An acidic, helical protein surface poses a chemical problem: a binder has to cover its nonpolar patches while accommodating carboxylates that are costly to take out of water. Here that surface belongs to an Hpt domain protein from Rhodobacterales, and the binder is an antibody Fv. All structures and binding effects below are computed, not measured.

Target sequence: MIDWPRVAELRDEIGVTEFDEVVPLFLQEVEATIADLPLRLHSAPETEAALHSLRGSALNLGFSAFAAICDDYEKTASAGDTAGIDMTLIAGLYEQSREAFLRDLPNQIAA

Starting design: VH: QVQLVQSGAEVKKPGASVKVSCKASGYTFKLFDMHWVRQAPGQGLEWMGLIFPSKGRTKYNEKFKGKATMTSDTSASTAYMELSSLRSDDTAVYYCARNDILRTGFEYWGQGTTVTVSS VL: DIVMTQSPSTLSASVGDRVTITCKASQSIFLRLAWYQQKPGKAPKLLISDASRLQSGVPSRFSGSGSGTEFTLTISSLQPDDFATYFCQQHFILSSTFGQGTKLEIK

Predicted structure:
Amino acid sequence: MIDWPRVAELRDEIGVTEFDEVVPLFLQEVEATIADLPLRLHSAPETEAALHSLRGSALNLGFSAFAAICDDYEKTASAGDTAGIDMTLIAGLYEQSREAFLRDLPNQIAA
Amino acid sequence: QVQLVQSGAEVKKPGASVKVSCKASGYTFKLFDMHWVRQAPGQGLEWMGLIFPSKGRTKYNEKFKGKATMTSDTSASTAYMELSSLRSDDTAVYYCARNDILRTGFEYWGQGTTVTVSS
Amino acid sequence: DIVMTQSPSTLSASVGDRVTITCKASQSIFLRLAWYQQKPGKAPKLLISDASRLQSGVPSRFSGSGSGTEFTLTISSLQPDDFATYFCQQHFILSSTFGQGTKLEIK
Repeated sequence: MIDWPRVAELRDEIGVTEFDEVVPLFLQEVEATIADLPLRLHSAPETEAALHSLRGSALNLGFSAFAAICDDYEKTASAGDTAGIDMTLIAGLYEQSREAFLRDLPNQIAA
Repeated sequence: QVQLVQSGAEVKKPGASVKVSCKASGYTFKLFDMHWVRQAPGQGLEWMGLIFPSKGRTKYNEKFKGKATMTSDTSASTAYMELSSLRSDDTAVYYCARNDILRTGFEYWGQGTTVTVSS
Repeated sequence: DIVMTQSPSTLSASVGDRVTITCKASQSIFLRLAWYQQKPGKAPKLLISDASRLQSGVPSRFSGSGSGTEFTLTISSLQPDDFATYFCQQHFILSSTFGQGTKLEIK
């Protein structure tokens, strides 16, 4: 679900204070992109760009499972197909990832 | 301490406009959404929309599109909401509210601004 | 739009009672549900976020449960200070909707 080694590596690279300020920015950006995605499904290029952005943000938060589904759907959209993109699955996996991240973050960074 | 301090009560005539301010302190203003919530006399809470000051991004409840305009001034740590073409049923208390870091609820609220629209 | 249906609209109870307020969402909102207490003339106060996470300074007699579409707020032993109106709120993906409110009257 979460790539905790990558999260820890990022936090070590940018510092604790910067990391704590970056988390709310990434969450806002991810949620904004998810909220707008249904409006873009009529366009495969716009859908591909949005999913590419989601995948990048997901990797920054260590949301590896969410990033994988974004990558799969990005490839599908790149081939011109947006009909199979399941918005309920995207939103659900994001929410599961967010819940796991925020619940476990204190334990993972204390180590 | 996080504080949200709103501008004072307003009395307006139908057809006028009003701009309510919400001055934030005690946190990094641009990193959080600022929400606006309305409460008509004796009624429940209605979410009106949000602004994200870092990006100037807005999201409106469909009911208030065209009625409300949300802006911010990051250098003054202040959010604004303007209501246009006021009608008597716009009479309400208007709150600003800030989400928590985890985006799970509105942790801090302004004191409210009463807007009364009467002829 | 996600509709939040709160019940009951009014609840009368005695000091010491256990009370439960229910909130239903028209579609799954996962754990993105908050509970607020509002006293007359005051701004709402956040009690619980993410369905069950008690906010700092809120008495432990308050608790929340539920996920998906059905949520409850429970006060285990009602105190005189708990007279207020309670609102549930979904805050799912840059969108928000409040329930209609429950007025809790202490008898």

Numbering runs sequentially along each chain, not by an antibody scheme. Initially, the heavy chain lies mainly against target E21 through A32, while the light chain spans target E31 through A35 and G92 through E99. Each round modifies the working design, the best so far, and is compared with it.

## Round 1

How would binding shift with light-chain F30R/F92T? It would probably weaken greatly.

Light-chain F30 rests against target G92 and E95, and light-chain F92 also covers E95. The variant cannot be placed reliably. Aromatic packing may matter more here than added positive charge, though neither substitution is tested alone.

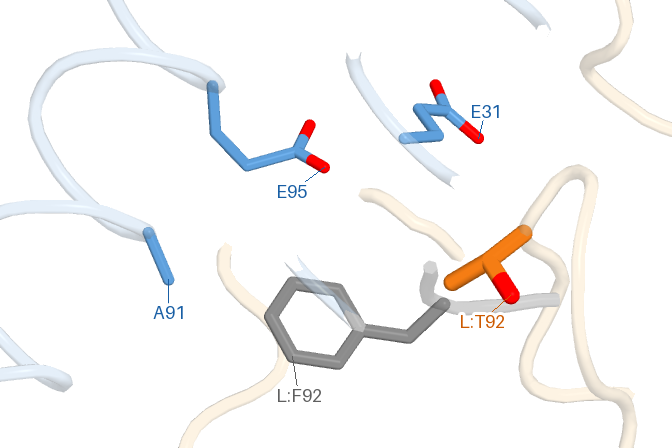
Light-chain F92T, overlaid on the earlier pose, near target E31, A91 and E95, with the old side chain gray, the new orange and target residues blue. Dashes in these pictures mark polar contacts in a single prediction; a bond that most other predictions lack is treated as absent in the text.

## Round 2

How is binding affected by heavy-chain D33G? Very negatively, the prediction says.

Heavy-chain D33 only grazes target Q28, yet the glycine variant has no dependable pose. So faint a contact does not explain the loss; glycine may loosen CDR-H1 or leave a cavity.

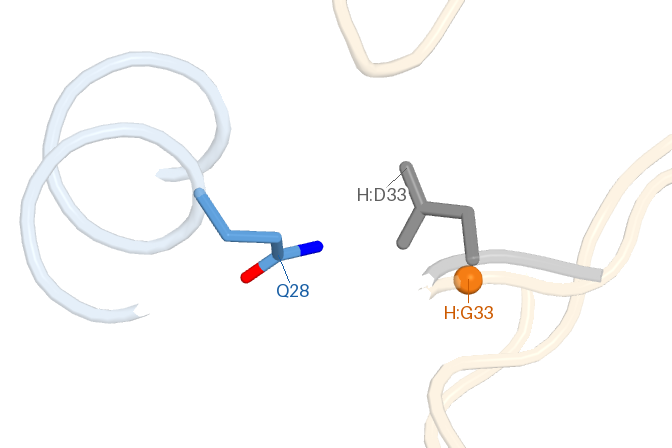
Heavy-chain D33G, overlaid on the earlier pose, near target Q28.

## Round 3

Would heavy-chain F52V with light-chain F92W make the binder better? Probably not; it looks far worse.

Heavy-chain F52 covers target L25 and Q28, and light-chain F92 lies on target E95. The new contacts are uncertain. Valine may be too short, tryptophan too bulky, or both.

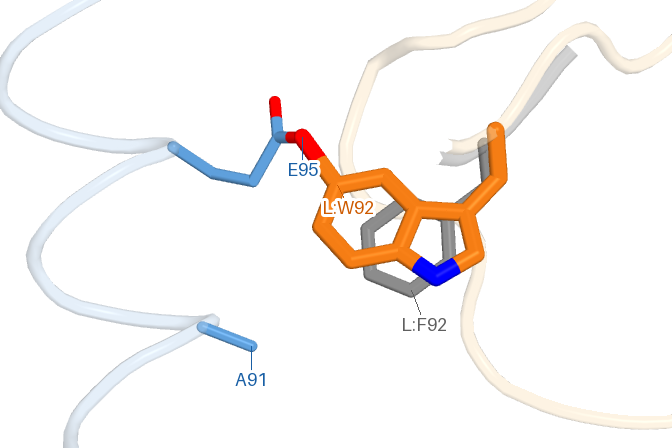
Light-chain F92W near target A91 and E95.

## Round 4

Will the target be bound less tightly after heavy-chain L102Q/R103N? Yes, much less tightly, by prediction.

Heavy-chain L102 meets the target's own L102, while heavy-chain R103 lies along target L27 and Q28 and forms a salt bridge with E31. Two neutral amides give up hydrophobic surface and a complementary charge, which may be why no convincing complex emerges.

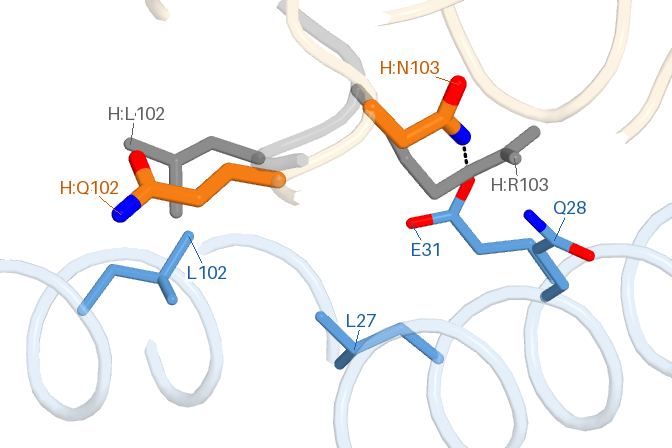
Heavy-chain L102Q/R103N near target L27, Q28, E31 and L102.

## Round 5

Would heavy-chain T28K with light-chain L31R hurt binding? No, it should actually help.

Heavy-chain T28 has no stable partner, whereas lysine reaches target E21, packing against it and forming a salt bridge. Light-chain R31 keeps leucine's packing on target E99 and adds another salt bridge. Both long, positive side chains plausibly suit these acidic ends of the site. The pose shifts, and both substitutions enter the working design.

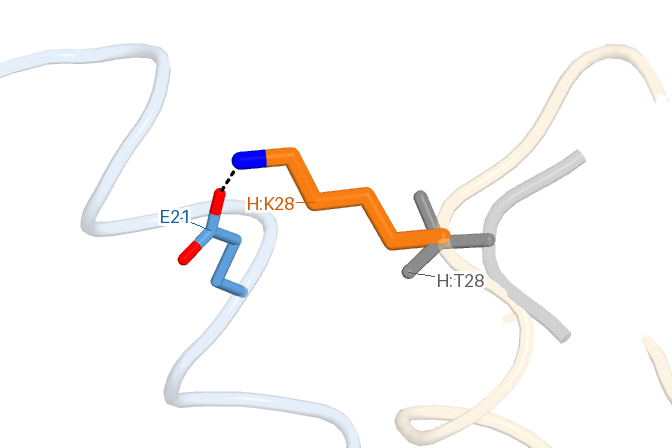
Heavy-chain T28K near target E21.

## Round 6

Is heavy-chain T104W with light-chain D50V expected to keep, gain or lose binding? It is likely to lose a great deal.

Heavy-chain T104 brushes target R98 and L102, while light-chain D50 pairs with that same arginine. Valine cannot make this salt bridge, and tryptophan may crowd its surroundings, but the variant's placement is too uncertain to tell.

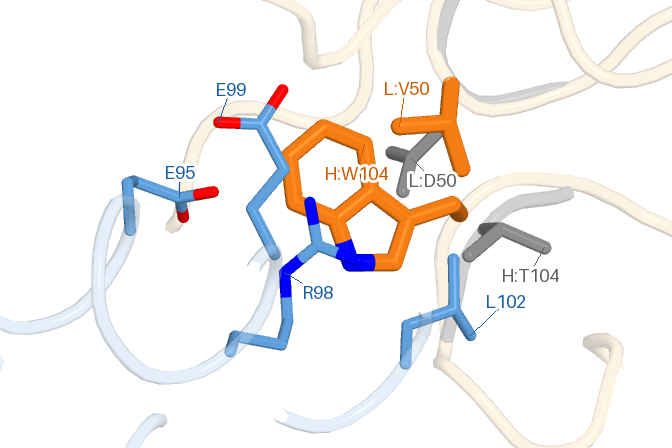
Heavy-chain T104W and light-chain D50V, overlaid on the earlier pose, near target E95, R98, E99 and L102.

## Round 7

How would binding shift if the binder took on heavy-chain L50N/R57H? It would likely weaken sharply.

Heavy-chain L50 scarcely reaches target Q28. Heavy-chain R57 hydrogen-bonds to target Q28, pairs with E29 and leans on A32. No reliable pose results. Histidine, shorter and mostly neutral, may miss those partners, and asparagine may disturb packing within the antibody.

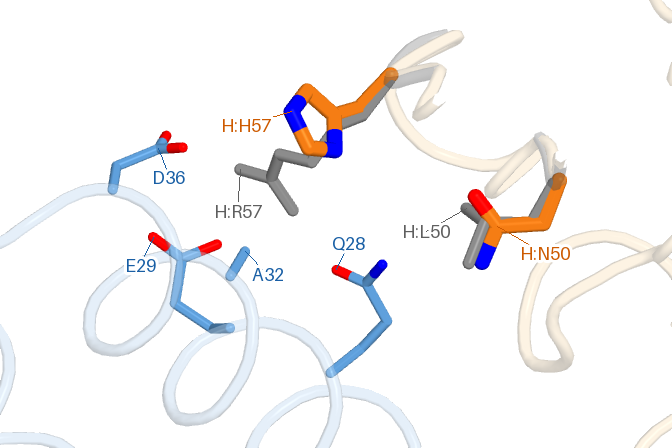
Heavy-chain L50N/R57H, overlaid on the earlier pose, near target Q28, E29, A32 and D36.

## Round 8

How is binding affected by heavy-chain F32Y/R57Y? Positively, according to the prediction.

Heavy-chain Y57 gives up arginine's bonds to target Q28 and E29, stays on A32, and both packs against and hydrogen-bonds to D36. Heavy-chain position 32 goes from no lasting contact to grazing target Q28.

Neighbors adjust: heavy-chain K55 takes over the salt bridge to target E29, heavy-chain S54 hydrogen-bonds to target Q28, and heavy-chain F52 moves from target L25 to A32. The gain may reflect this whole rearrangement. Both substitutions are carried forward.

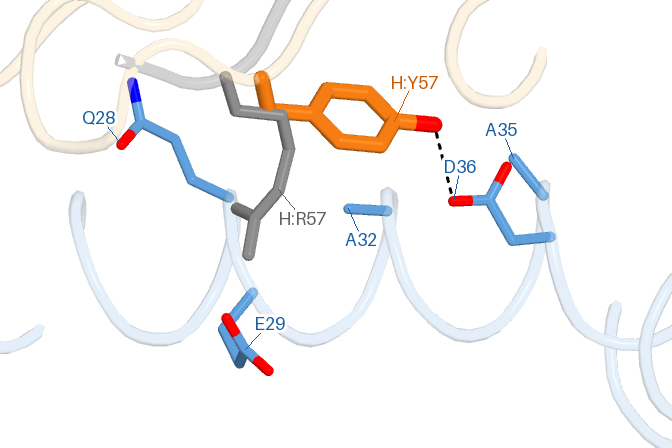
Heavy-chain R57Y near target Q28, E29, A32, A35 and D36.

## Round 9

Would light-chain R32H make the binder better? Probably not; it looks much worse.

Light-chain R32 forms salt bridges with target E31 and E95 and lies against R98. Histidine retains only E95, through packing and a hydrogen bond, and heavy-chain D33 and S54 lose their hydrogen bonds to target Q28. Bridging the glutamates apparently outweighs repulsion between the neighboring arginines.

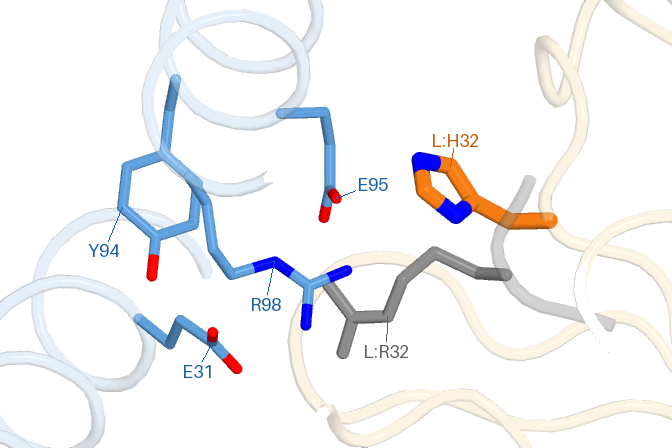
Light-chain R32H near target E31, Y94, E95 and R98.

## Round 10

Will the target be bound less tightly after light-chain R31L? Yes, weaker binding is expected.

In the working design, light-chain R31 now packs on target E99 with a backbone hydrogen bond. Leucine keeps only the packing, and heavy-chain hydrogen bonds to target Q28 again disappear. This reversal isolates a benefit of arginine, perhaps from its general attraction to the acidic surface, since the salt bridge does not persist.

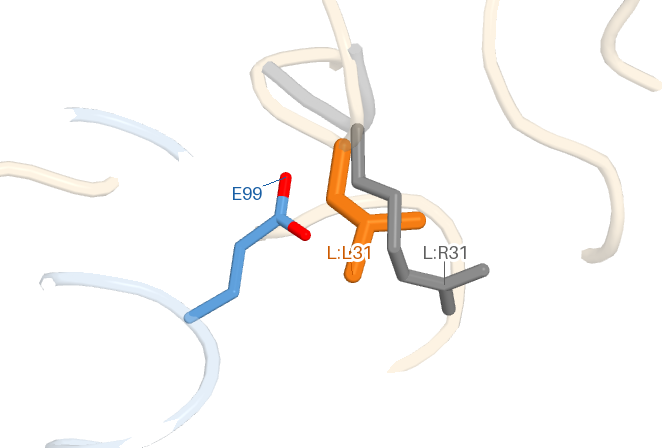
Light-chain R31L near target E99.

## Round 11

Would heavy-chain K55H/K59F hurt binding? Yes, it is predicted to hurt badly.

Heavy-chain K55 pairs with target E29, and heavy-chain K59 rests on target A35. The variant sits differently, with its histidine packed and hydrogen-bonded against target R55 and its phenylalanine lacking a steady partner. Removing positive charge may undermine the original orientation.

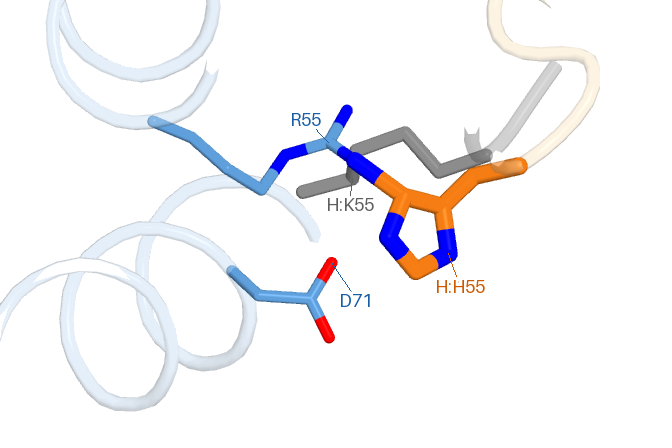
Heavy-chain K55H near target R55 and D71, with the old binder overlaid on the new pose.

## Round 12

Is the light-chain L94Q variant expected to keep, gain or lose binding? It is likely to lose heavily.

Light-chain L94 covers target E31, A32 and A35. With glutamine the binder adopts another pose, where this residue merely skims target P45 and A49. The original patch, with its alanine methyl groups, probably offers a polar amide little compensation for leaving water.

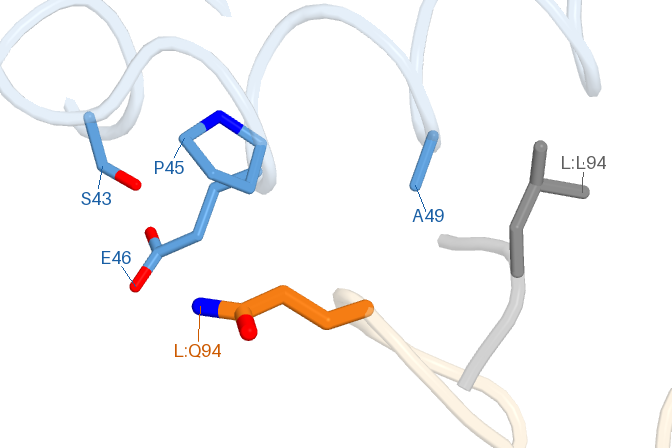
Light-chain L94Q near target S43, P45, E46 and A49, with the old binder overlaid on the new pose.

## Round 13

How would binding shift with heavy-chain D33N? It would probably strengthen.

Heavy-chain D33 by now hydrogen-bonds to target Q28, and asparagine does likewise. Unlike glycine, it preserves the side chain's size and polarity while removing a negative charge, which plausibly suits an acidic target.

Heavy-chain I101 gains packing on target L27 and E31, and heavy-chain F52 returns from target A32 to L25, although heavy-chain S54 and L102 release target Q28 and L102, respectively. The substitution joins the working design.

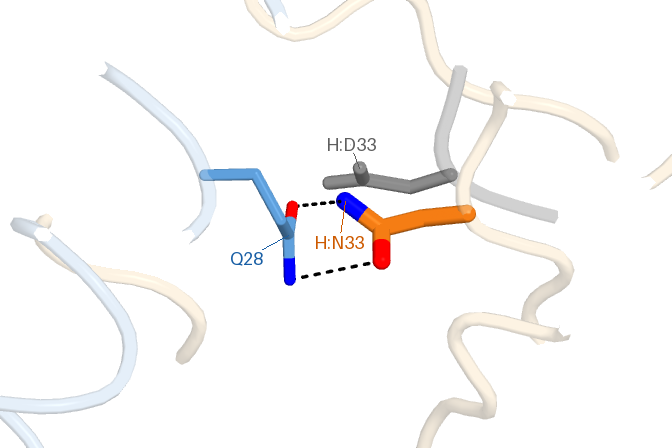
Heavy-chain D33N near target Q28.

## Round 14

Would light-chain I93L/L94I make the binder better? Probably not; it looks about unchanged.

Light-chain position 93 keeps target E31, I34 and Y94 while trading A35 for A91. Light-chain position 94 keeps target E31 and A32 while trading Q28 for A35. Heavy-chain K59 leaves target A35 to pair with D36. These isomers seem to supply equivalent nonpolar cover, and the working design stays as it is.

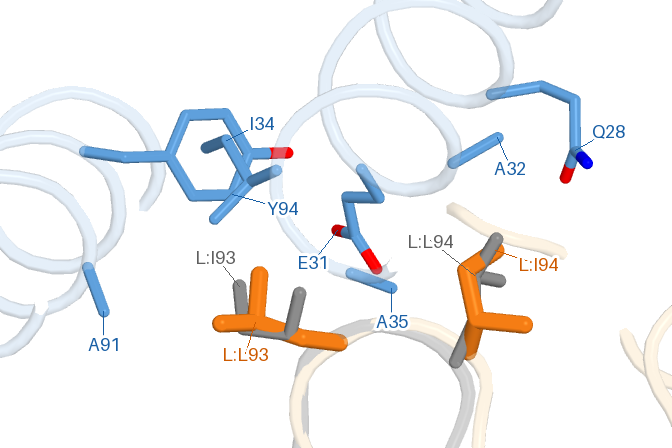
Light-chain I93L/L94I near target Q28, E31, A32, I34, A35, A91 and Y94.

## Round 15

Will the target be bound less tightly after heavy-chain Y57M with light-chain F30S? Yes, far less tightly, by prediction.

Methionine retains tyrosine's contact with target A32 but loses D36. Serine exchanges phenylalanine's packing across target G92, E95 and Q96 for a hydrogen bond to E99. Losing either ring could account for the decline.

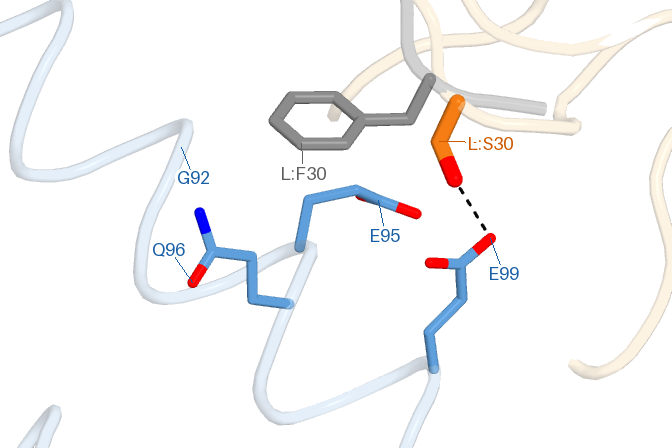
Light-chain F30S near target G92, E95, Q96 and E99.

## Round 16

Would heavy-chain L31I hurt binding? No, it likely has no real effect.

Leucine and isoleucine both rest against target L25, suggesting that this hydrophobic contact tolerates either branching pattern. The working design keeps leucine.

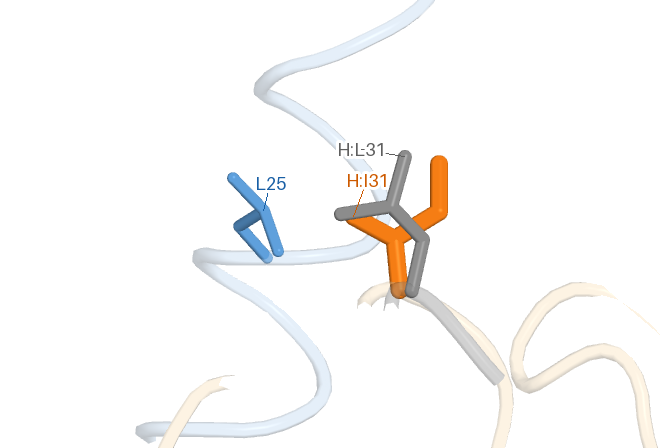
Heavy-chain L31I near target L25.

## What the predictions favor

The best design carries heavy-chain T28K/F32Y/D33N/R57Y and light-chain L31R. It is predicted to bind far better than the start, with a confidently modelled interface.

Final design: VH: QVQLVQSGAEVKKPGASVKVSCKASGYKFKLYNMHWVRQAPGQGLEWMGLIFPSKGYTKYNEKFKGKATMTSDTSASTAYMELSSLRSDDTAVYYCARNDILRTGFEYWGQGTTVTVSS VL: DIVMTQSPSTLSASVGDRVTITCKASQSIFRRLAWYQQKPGKAPKLLISDASRLQSGVPSRFSGSGSGTEFTLTISSLQPDDFATYFCQQHFILSSTFGQGTKLEIK

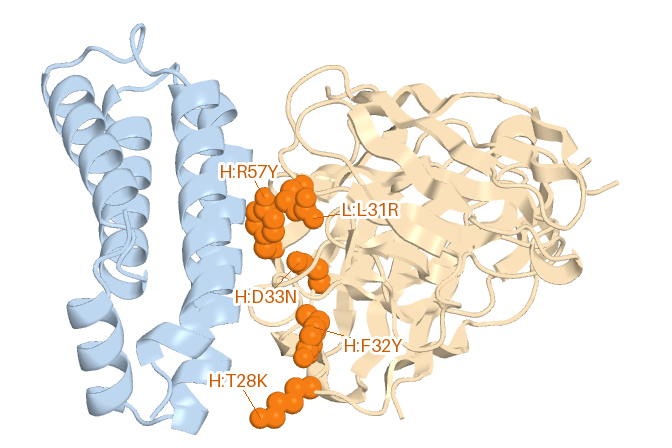
The final complex, with the target pale blue, the binder pale orange and side chains that differ from the start as orange spheres.

The predictions favor long, positive side chains facing the target's glutamates. The clearest cases are light-chain R32, between target E31 and E95, and light-chain R31 near target E99. Heavy-chain K28, opposite target E21, fits the pattern but is never tested alone. At heavy-chain position 33, they favor a neutral amide that hydrogen-bonds to target Q28.

They also favor branched hydrophobic residues at light-chain positions 93 and 94, over target E31 through A35, and accept either leucine or isoleucine at heavy-chain position 31. Paired substitutions suggest keeping light-chain F30 and F92 around target E95, heavy-chain F52 on target L25 and Q28, and heavy-chain Y57 reaching target D36.

The changes to avoid are glycine at heavy-chain position 33, histidine at light-chain position 32 and glutamine at light-chain position 94. Less directly, the predictions caution against stripping charge from heavy-chain K55, K59 and R103, or from light-chain D50: even this acidic site has a basic residue, R98, to complement.